A binder for this site had to satisfy two kinds of chemistry at once. The target, a DUF2442 domain-containing protein from Bacteroidota (the sequence may be one domain of it), presented broad aromatic side chains interspersed with acidic and basic ones. Greasy contact was therefore needed close to charges that had to be paired or left in water. Structures and binding changes alike were computed; nothing was measured in the lab.

The target sequence was: MGENTRAKDKGEKRKNHQKNVNLQVVTAKWIEGYKIQIGFNDVSQQLVDFGPYLATHSHPYIDPYKELDQFKTFHIDRGNLVWGEDWDMIFPTWKLHRGYL

The starting binder, a minibinder of 94 residues, was: SERKKKMIEKANKVIKGNMTPKEWAEELEKEVSKMNPKEAIDFLMDLLQEVQNLEVDEDDEEEEKAELLLFEIIREISIAKKIKAKLEKYLQQQ

A model of the two together, with the target as the first chain:
Amino acid sequence: MGENTRAKDKGEKRKNHQKNVNLQVVTAKWIEGYKIQIGFNDVSQQLVDFGPYLATHSHPYIDPYKELDQFKTFHIDRGNLVWGEDWDMIFPTWKLHRGYL
Amino acid sequence: SERKKKMIEKANKVIKGNMTPKEWAEELEKEVSKMNPKEAIDFLMDLLQEVQNLEVDEDDEEEEKAELLLFEIIREISIAKKIKAKLEKYLQQQ
């Protein structure tokens, strides 16, 4: 019986990330290319590849960070992975936690 | 905190398609204009933390649309913060 095949990827990812009330990025380390190893306050880690997103999206605040030396200037600010002192580019922490954008 | 809660309620309206990101940004500007730049920056940082964790309801097509709208409001917060940070630096250099 395929009843549990209903546990669709989207349903599971929504339920998991939605209830981590205080999900925070606590570590972030550039690995290679547009890949960052990200650690979270629930002790999990994800290797997130930002390349596909950057290749398919364009916006004046995003485009500068397509240059690798600019991409590597990310930092952690109050539990968020951000680019720029003014948060020019940021991604929802729950997407980082699931491992893909 | 009441200002933050009201903006979060409106962010949910944006995600559901009942308010545009531009209209939301106009409401955000009204709130932050009542603050000095440092207060506004702190408010915007706290608001962003709450907004990025907002629950996006299911249904594959509506979820994708809601996520794009959520990205739009996150960007509006970042824009507002950039403006206030620039103003704060200008005032410190006078």

In the starting model, two binder helices, the third and fourth, carried most of the interface. On helix 3, binder Asp42 and Asp46 formed salt bridges with target Arg78, Met45 and Leu48 lay against target Trp87, and Gln49 and Gln52 hydrogen-bonded to target Asn80. On helix 4, Ile79 rested on target Tyr61, Ser78 hydrogen-bonded to the backbone of Trp87, and Lys81 and Lys82 paired with target Asp86 and Asp88. This design served as the first template.

The first mutant carried M45N, on helix 3. The complex formed by the target and the binder bearing M45N is likely looser than with the template. Met45 had packed on target Asp77, Arg78 and Trp87, whereas Asn45 could not be placed with confidence. A plausible reason is that the shorter, polar Asn offered Trp87 less greasy surface. The template was kept.

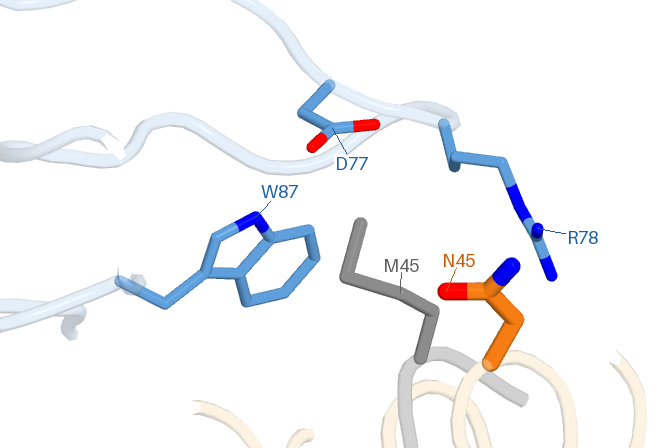
M45N, with the old side chain in gray, the new one in orange and target residues Asp77, Arg78 and Trp87 in blue. Here and below, any dashes link polar atoms that lie close in one sampled model; some don't hold up in repeat predictions, and the text doesn't count them.

The next mutant paired N53Q, on helix 3, with I79Y, on helix 4. Should the binder carry both, its affinity for the target is expected to fall. Asn53 had only grazed target Val21, Leu23 and Thr93, while Ile79 had packed on Tyr61. Neither new side chain settled into a reliable position, so the contacts did not show which swap did the harm. The template stood.

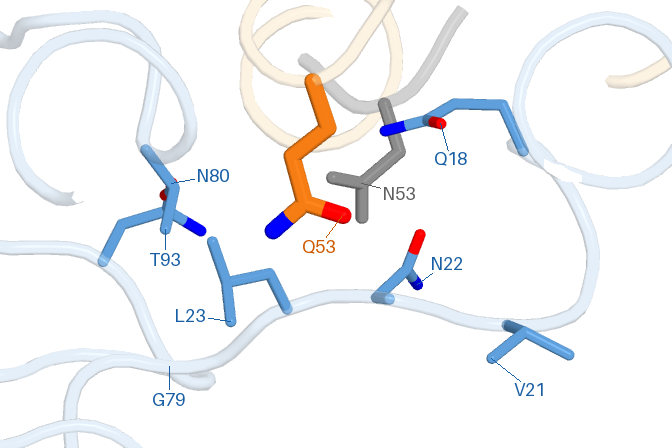
N53Q beside target residues Gln18, Val21, Asn22, Leu23, Gly79, Asn80 and Thr93.

E55P, in the loop after helix 3, was then combined with I74Q, on helix 4. The predicted affinity of this double mutant, set against the template, came out behind. Glu55 had made slight contact with target Gln18 and Lys19, and Ile74 had packed on Pro92; the model was unsure of both replacements. Exchanging greasy Ile for polar Gln probably suited Pro92 poorly, but the share due to each swap remained unknown. Neither was carried forward.

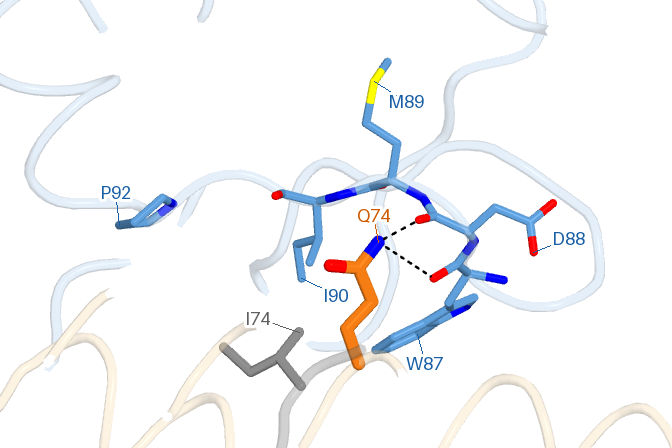
I74Q beside target residues Trp87, Asp88, Met89, Ile90 and Pro92.

Two helix 4 swaps followed together, F71N and K81T. The complex formed with the binder bearing them is likely looser than with the template. Phe71 had lightly touched target Tyr53, Ile62 and Ile90. Lys81 had done more, with a salt bridge to Asp86, a hydrogen bond to the backbone of Glu85 and packing on Trp87. The new side chains had no dependable placement. Thr carries no charge to pair with Asp86, which may have contributed, though the two effects could not be separated. The template was retained.

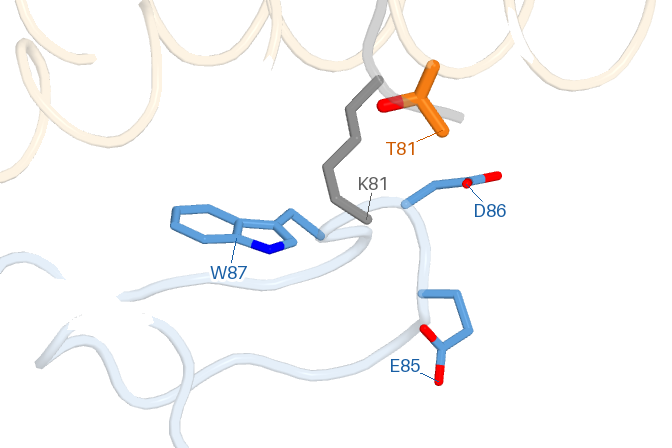
K81T beside target residues Glu85, Asp86 and Trp87.

D57L changed a loop residue alone. Should the binder carry D57L, its affinity for the target is predicted to hold about steady. Asp57 had made no lasting contact, whereas Leu57 packed on target Lys15. Elsewhere, Phe71 gained packing on Pro92 and Lys81 lost its packing on Trp87, so gains and losses may have roughly cancelled. The swap was not adopted.

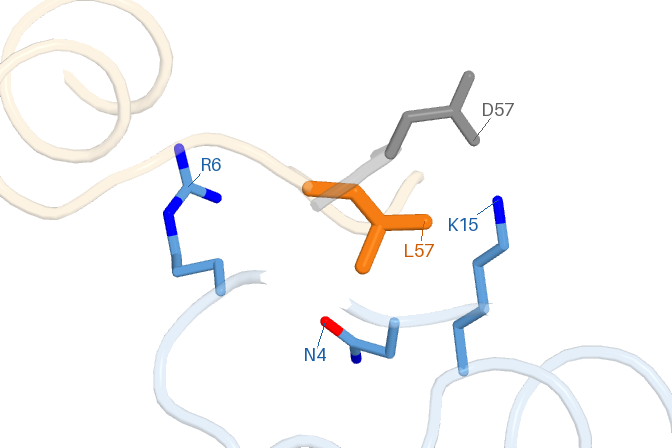
D57L beside target residues Asn4, Arg6 and Lys15.

E55M returned to the loop position 55, this time by itself. The predicted affinity of the E55M variant, set against the template, came out behind. Glu55 had only brushed target Gln18 and Lys19, and Met55 found no trustworthy position. The likeliest reason is charge: Glu can complement nearby Lys19 and Met cannot. The starting design remained the template.

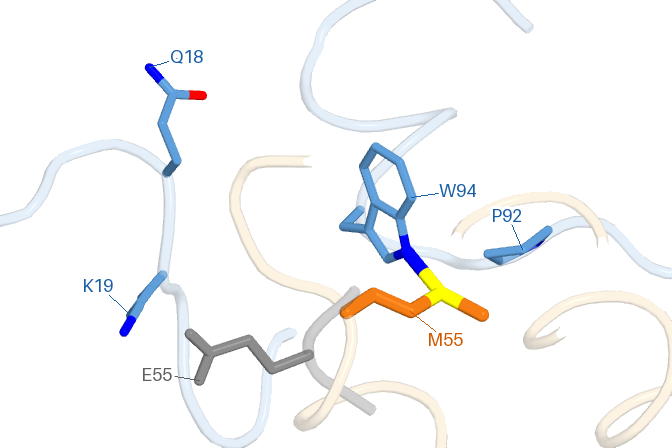
E55M beside target residues Gln18, Lys19, Pro92 and Trp94.

The next mutant joined two neighbours on helix 4, S78M and I79F. The complex formed with the binder bearing both is likely tighter than with the template. Ser78 gave up its hydrogen bond to the backbone of Trp87, and Met78 touched Asp86 and Trp87 only lightly. Phe79, however, packed on His59, Pro60 and Tyr61, where Ile79 had reached Tyr61 alone. The binder also shifted, losing the Asp42 salt bridge with target Arg78 while Phe71 gained Pro92. The broader aromatic side chain may have suited this patch, but the pair shared the credit. Both swaps entered the template.

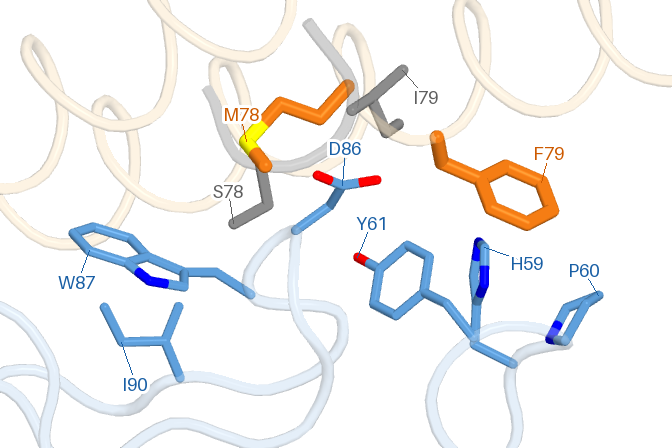
S78M and I79F beside target residues His59, Pro60, Tyr61, Asp86, Trp87 and Ile90.

On the new template, D46Y and N53M were made together on helix 3. Should the binder carry them, its affinity for the target is expected to fall. Asp46 had held a salt bridge with target Arg78, and Tyr46 kept no steady contact. Asn53 had skimmed Val21, Asn22 and Leu23; Met53 reached only Val21, and the binder moved. Losing the negative charge opposite Arg78 was a probable cost, although position 53 may have added to it. The template was unchanged.

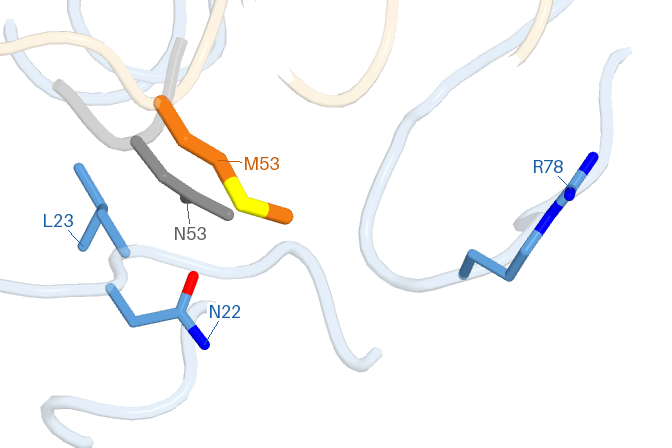
N53M beside target residues Asn22, Leu23 and Arg78.

I74Q and K81Y, both on helix 4, came next. The predicted affinity of this mutant, set against the template, came out far behind. Since the shift in the binder, neither Ile74 nor Lys81 had kept a steady target contact, and neither replacement could be located reliably. The contacts therefore did not explain so large a drop. Both swaps were dropped.

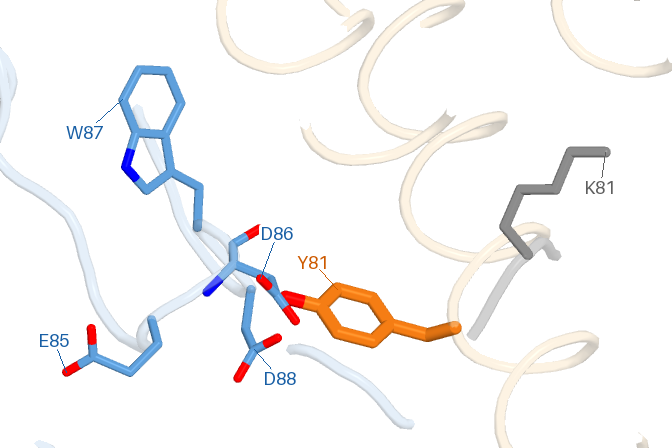
K81Y, laid onto the earlier design's pose, beside target residues Glu85, Asp86, Trp87 and Asp88.

N53Q was tried again, now with L70F on helix 4. The complex formed with the binder bearing the two is likely far looser than with the template. Asn53 had made light contact with Val21, Asn22 and Leu23, and Leu70 had made no steady contact. Neither Gln53 nor Phe70 was placed convincingly, so the cause stayed open. The template did not change.

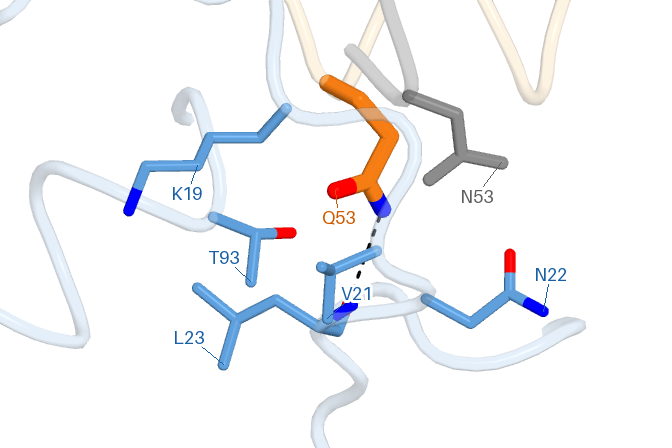
N53Q beside target residues Lys19, Val21, Asn22, Leu23 and Thr93.

D59E, in the loop before helix 4, was joined with F79W. Should the binder carry both, its affinity for the target is predicted to rise sharply. Asp59 had barely met target His17, and Glu59 made no lasting contact at all. Trp79 kept the packing on His59 and Tyr61, added Ile62 and hydrogen-bonded to the backbone of Asp88. Trp is larger than Phe and its side chain can also hydrogen-bond, so the contacts favoured Trp79 as the source of the gain, though the pair was never split. Both swaps were carried forward.

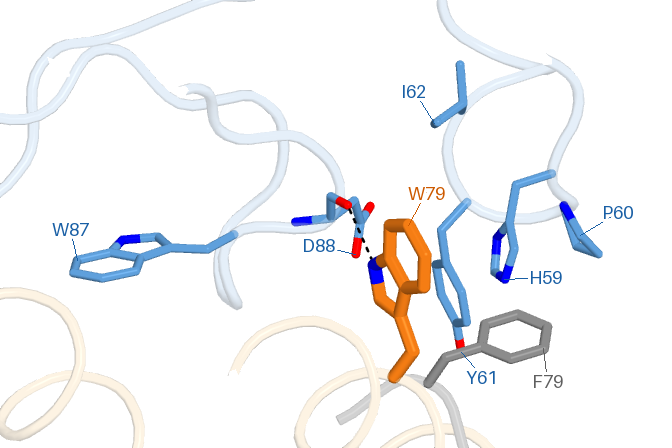
F79W beside target residues His59, Pro60, Tyr61, Ile62, Trp87 and Asp88.

V56I, in the loop, was then paired with M78N, on helix 4. The predicted affinity of the double mutant, set against the template, came out far behind. Val56 had just reached target His17, while Met78 now packed on Trp87. The positions of both new side chains were uncertain, and this mutant alone could not assign the loss. The template was kept.

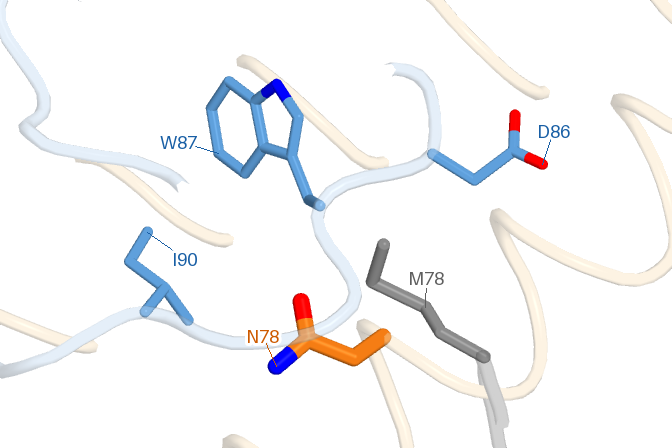
M78N beside target residues Asp86, Trp87 and Ile90.

M78N appeared again with K81Y, one helical turn apart at most. The complex formed with the binder bearing them is likely far looser than with the template. Asn78 still packed on Trp87 and gained a hydrogen bond to target Arg78, and Tyr81 packed on that same Arg, where Lys81 had held nothing steadily. The binder, however, sat differently on the target. The new polar contact evidently did not make up for what the earlier arrangement had offered. Neither swap was kept.

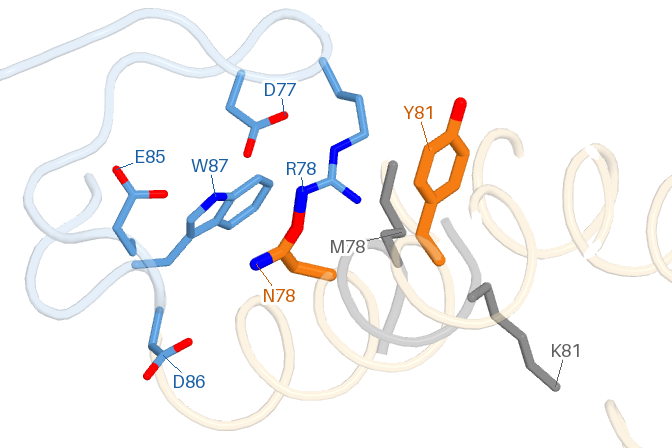
M78N and K81Y, with the old binder laid onto the new pose, beside target residues Asp77, Arg78, Glu85, Asp86 and Trp87.

M45N was repeated alone on the improved template. Should the binder carry M45N, its affinity for the target is expected to fall steeply. Met45 had packed on Asp86 and Trp87, and Asn45 again had no convincing placement. The likely reason was the same as before, a polar side chain where Trp87 had met a greasy one. Met45 stayed.

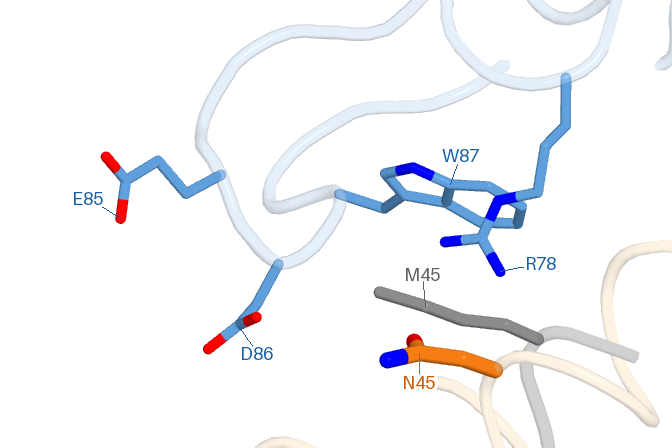
M45N, laid onto the earlier design's pose, beside target residues Arg78, Glu85, Asp86 and Trp87.

M78N was next tested by itself. The predicted affinity of the M78N variant, set against the template, came out far behind. Asn78 still packed on Trp87, but the binder shifted. Glu67 gained a salt bridge with target Lys95 and Arg75 packed on Tyr61, while Met45 lost Asp86, Leu48 lost Ile90 and Leu68 lost Lys95. Asn is shorter and more polar than Met, which probably weakened the greasy contact with Trp87. Met78 was retained.

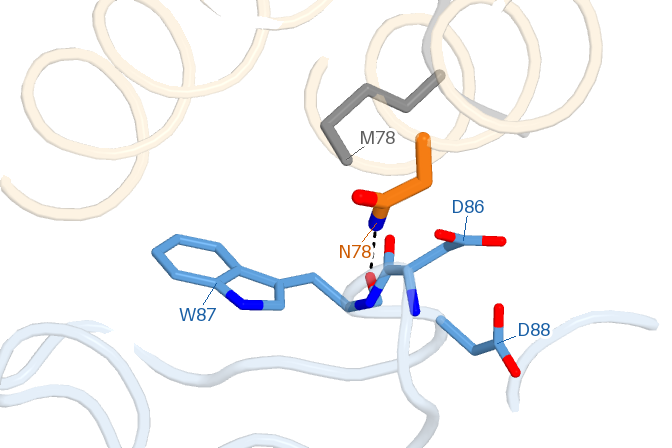
M78N beside target residues Asp86, Trp87 and Asp88.

F71M and M78N were then combined on helix 4. The complex formed with the binder bearing both is likely far looser than with the template. Phe71 had packed on Ile90, Phe91 and Pro92, and Met78 on Trp87; neither replacement was modelled with any certainty. M78N alone had already been predicted to cost a great deal, so the effect of F71M could not be read from this pair. The template stood.

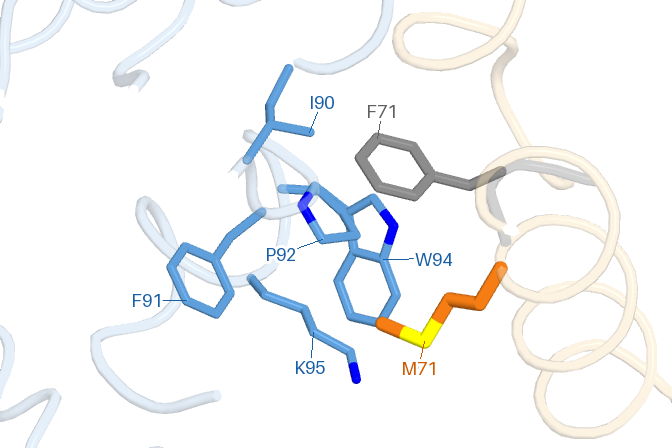
F71M, laid onto the earlier design's pose, beside target residues Ile90, Phe91, Pro92, Trp94 and Lys95.

Q49L altered helix 3 alone. Should the binder carry Q49L, its affinity for the target is predicted to rise. Gln49 had by then only skimmed target Arg78 and Asn80, whereas Leu49 packed on Arg78 and Trp87. A greasy side chain probably suited the face of Trp87 better than the polar amide had. Leu49 joined the template.

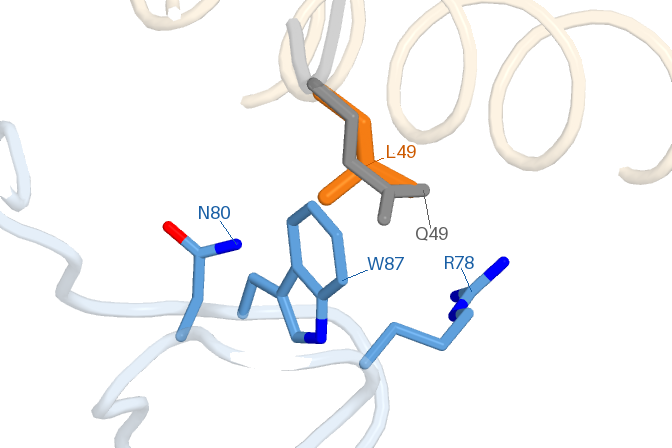
Q49L beside target residues Arg78, Asn80 and Trp87.

I74Q and K81Y were paired once more, now alongside Leu49. The predicted affinity of this mutant, set against the template, came out far behind. Ile74 and Lys81 had again shown no steady target contact, and their replacements could not be fixed in place. As before, the contacts gave no clear reason. The swaps were rejected.

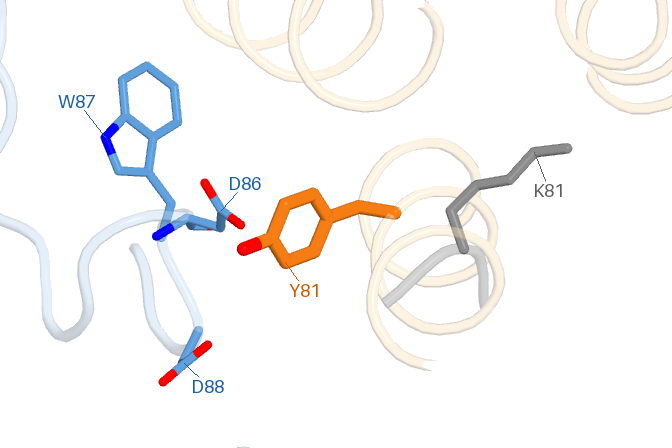
K81Y, laid onto the earlier design's pose, beside target residues Asp86, Trp87 and Asp88.

L70F was finally joined with M78N. The complex formed with the binder bearing them is likely far looser than with the template. Phe70 packed on Ile90, Phe91 and Pro92, where Leu70 had made no steady contact, but Phe71 lost Ile90. Asn78 left Trp87 for Tyr61 as the binder shifted. The loss of Met78 from Trp87 was a plausible cause, consistent with M78N alone, and the new aromatic contacts did not offset it.

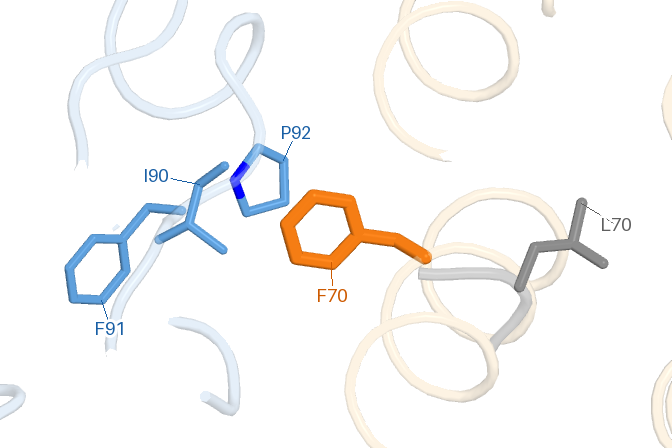
L70F, with the old binder laid onto the new pose, beside target residues Ile90, Phe91 and Pro92.

The best design was therefore the template bearing Q49L, D59E, S78M and I79W, the last reached through Phe. It was predicted to bind far more tightly than the starting binder, and its interface was modelled with confidence.

The final binder sequence was: SERKKKMIEKANKVIKGNMTPKEWAEELEKEVSKMNPKEAIDFLMDLLLEVQNLEVDEEDEEEEKAELLLFEIIREIMWAKKIKAKLEKYLQQQ

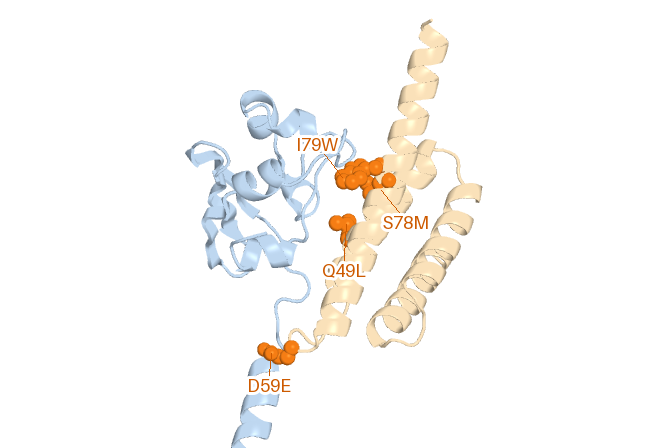
The whole final complex, with the target in pale blue, the binder in pale orange and the side chains that differ from the start as orange spheres.

Taken together, the predictions favoured a greasy surface around target Trp87, supplied by binder Met45, Leu48, Leu49 and Met78. Asn was unfavourable at positions 45 and 78 when tested alone, and Leu was preferred to Gln at 49. Position 79 called for a large aromatic side chain against His59 and Tyr61. Trp, which also hydrogen-bonded to the backbone of Asp88, did best there, although each gain at 79 arrived with a second swap. Phe71, packed on Ile90, Phe91 and Pro92, looked worth keeping, but its replacements were tried only in pairs.

Charge mattered at the edges. Asp46 was best left to pair with target Arg78, and Glu55 near Lys19, where Met alone was predicted to be worse. Lys82, in a salt bridge with Asp88, and Gln52, hydrogen-bonded to Asn80 and Thr93, were never varied, so their value rested on contacts alone. Changes at Asn53, Ile74 and Lys81 were best avoided, since every mutant containing one was predicted to be worse, though none was tested singly. Above all, the predictions favoured filling the aromatic patches with greasy or aromatic side chains, keeping opposite charges paired around them, and not trading a greasy contact on Trp87 for a polar one.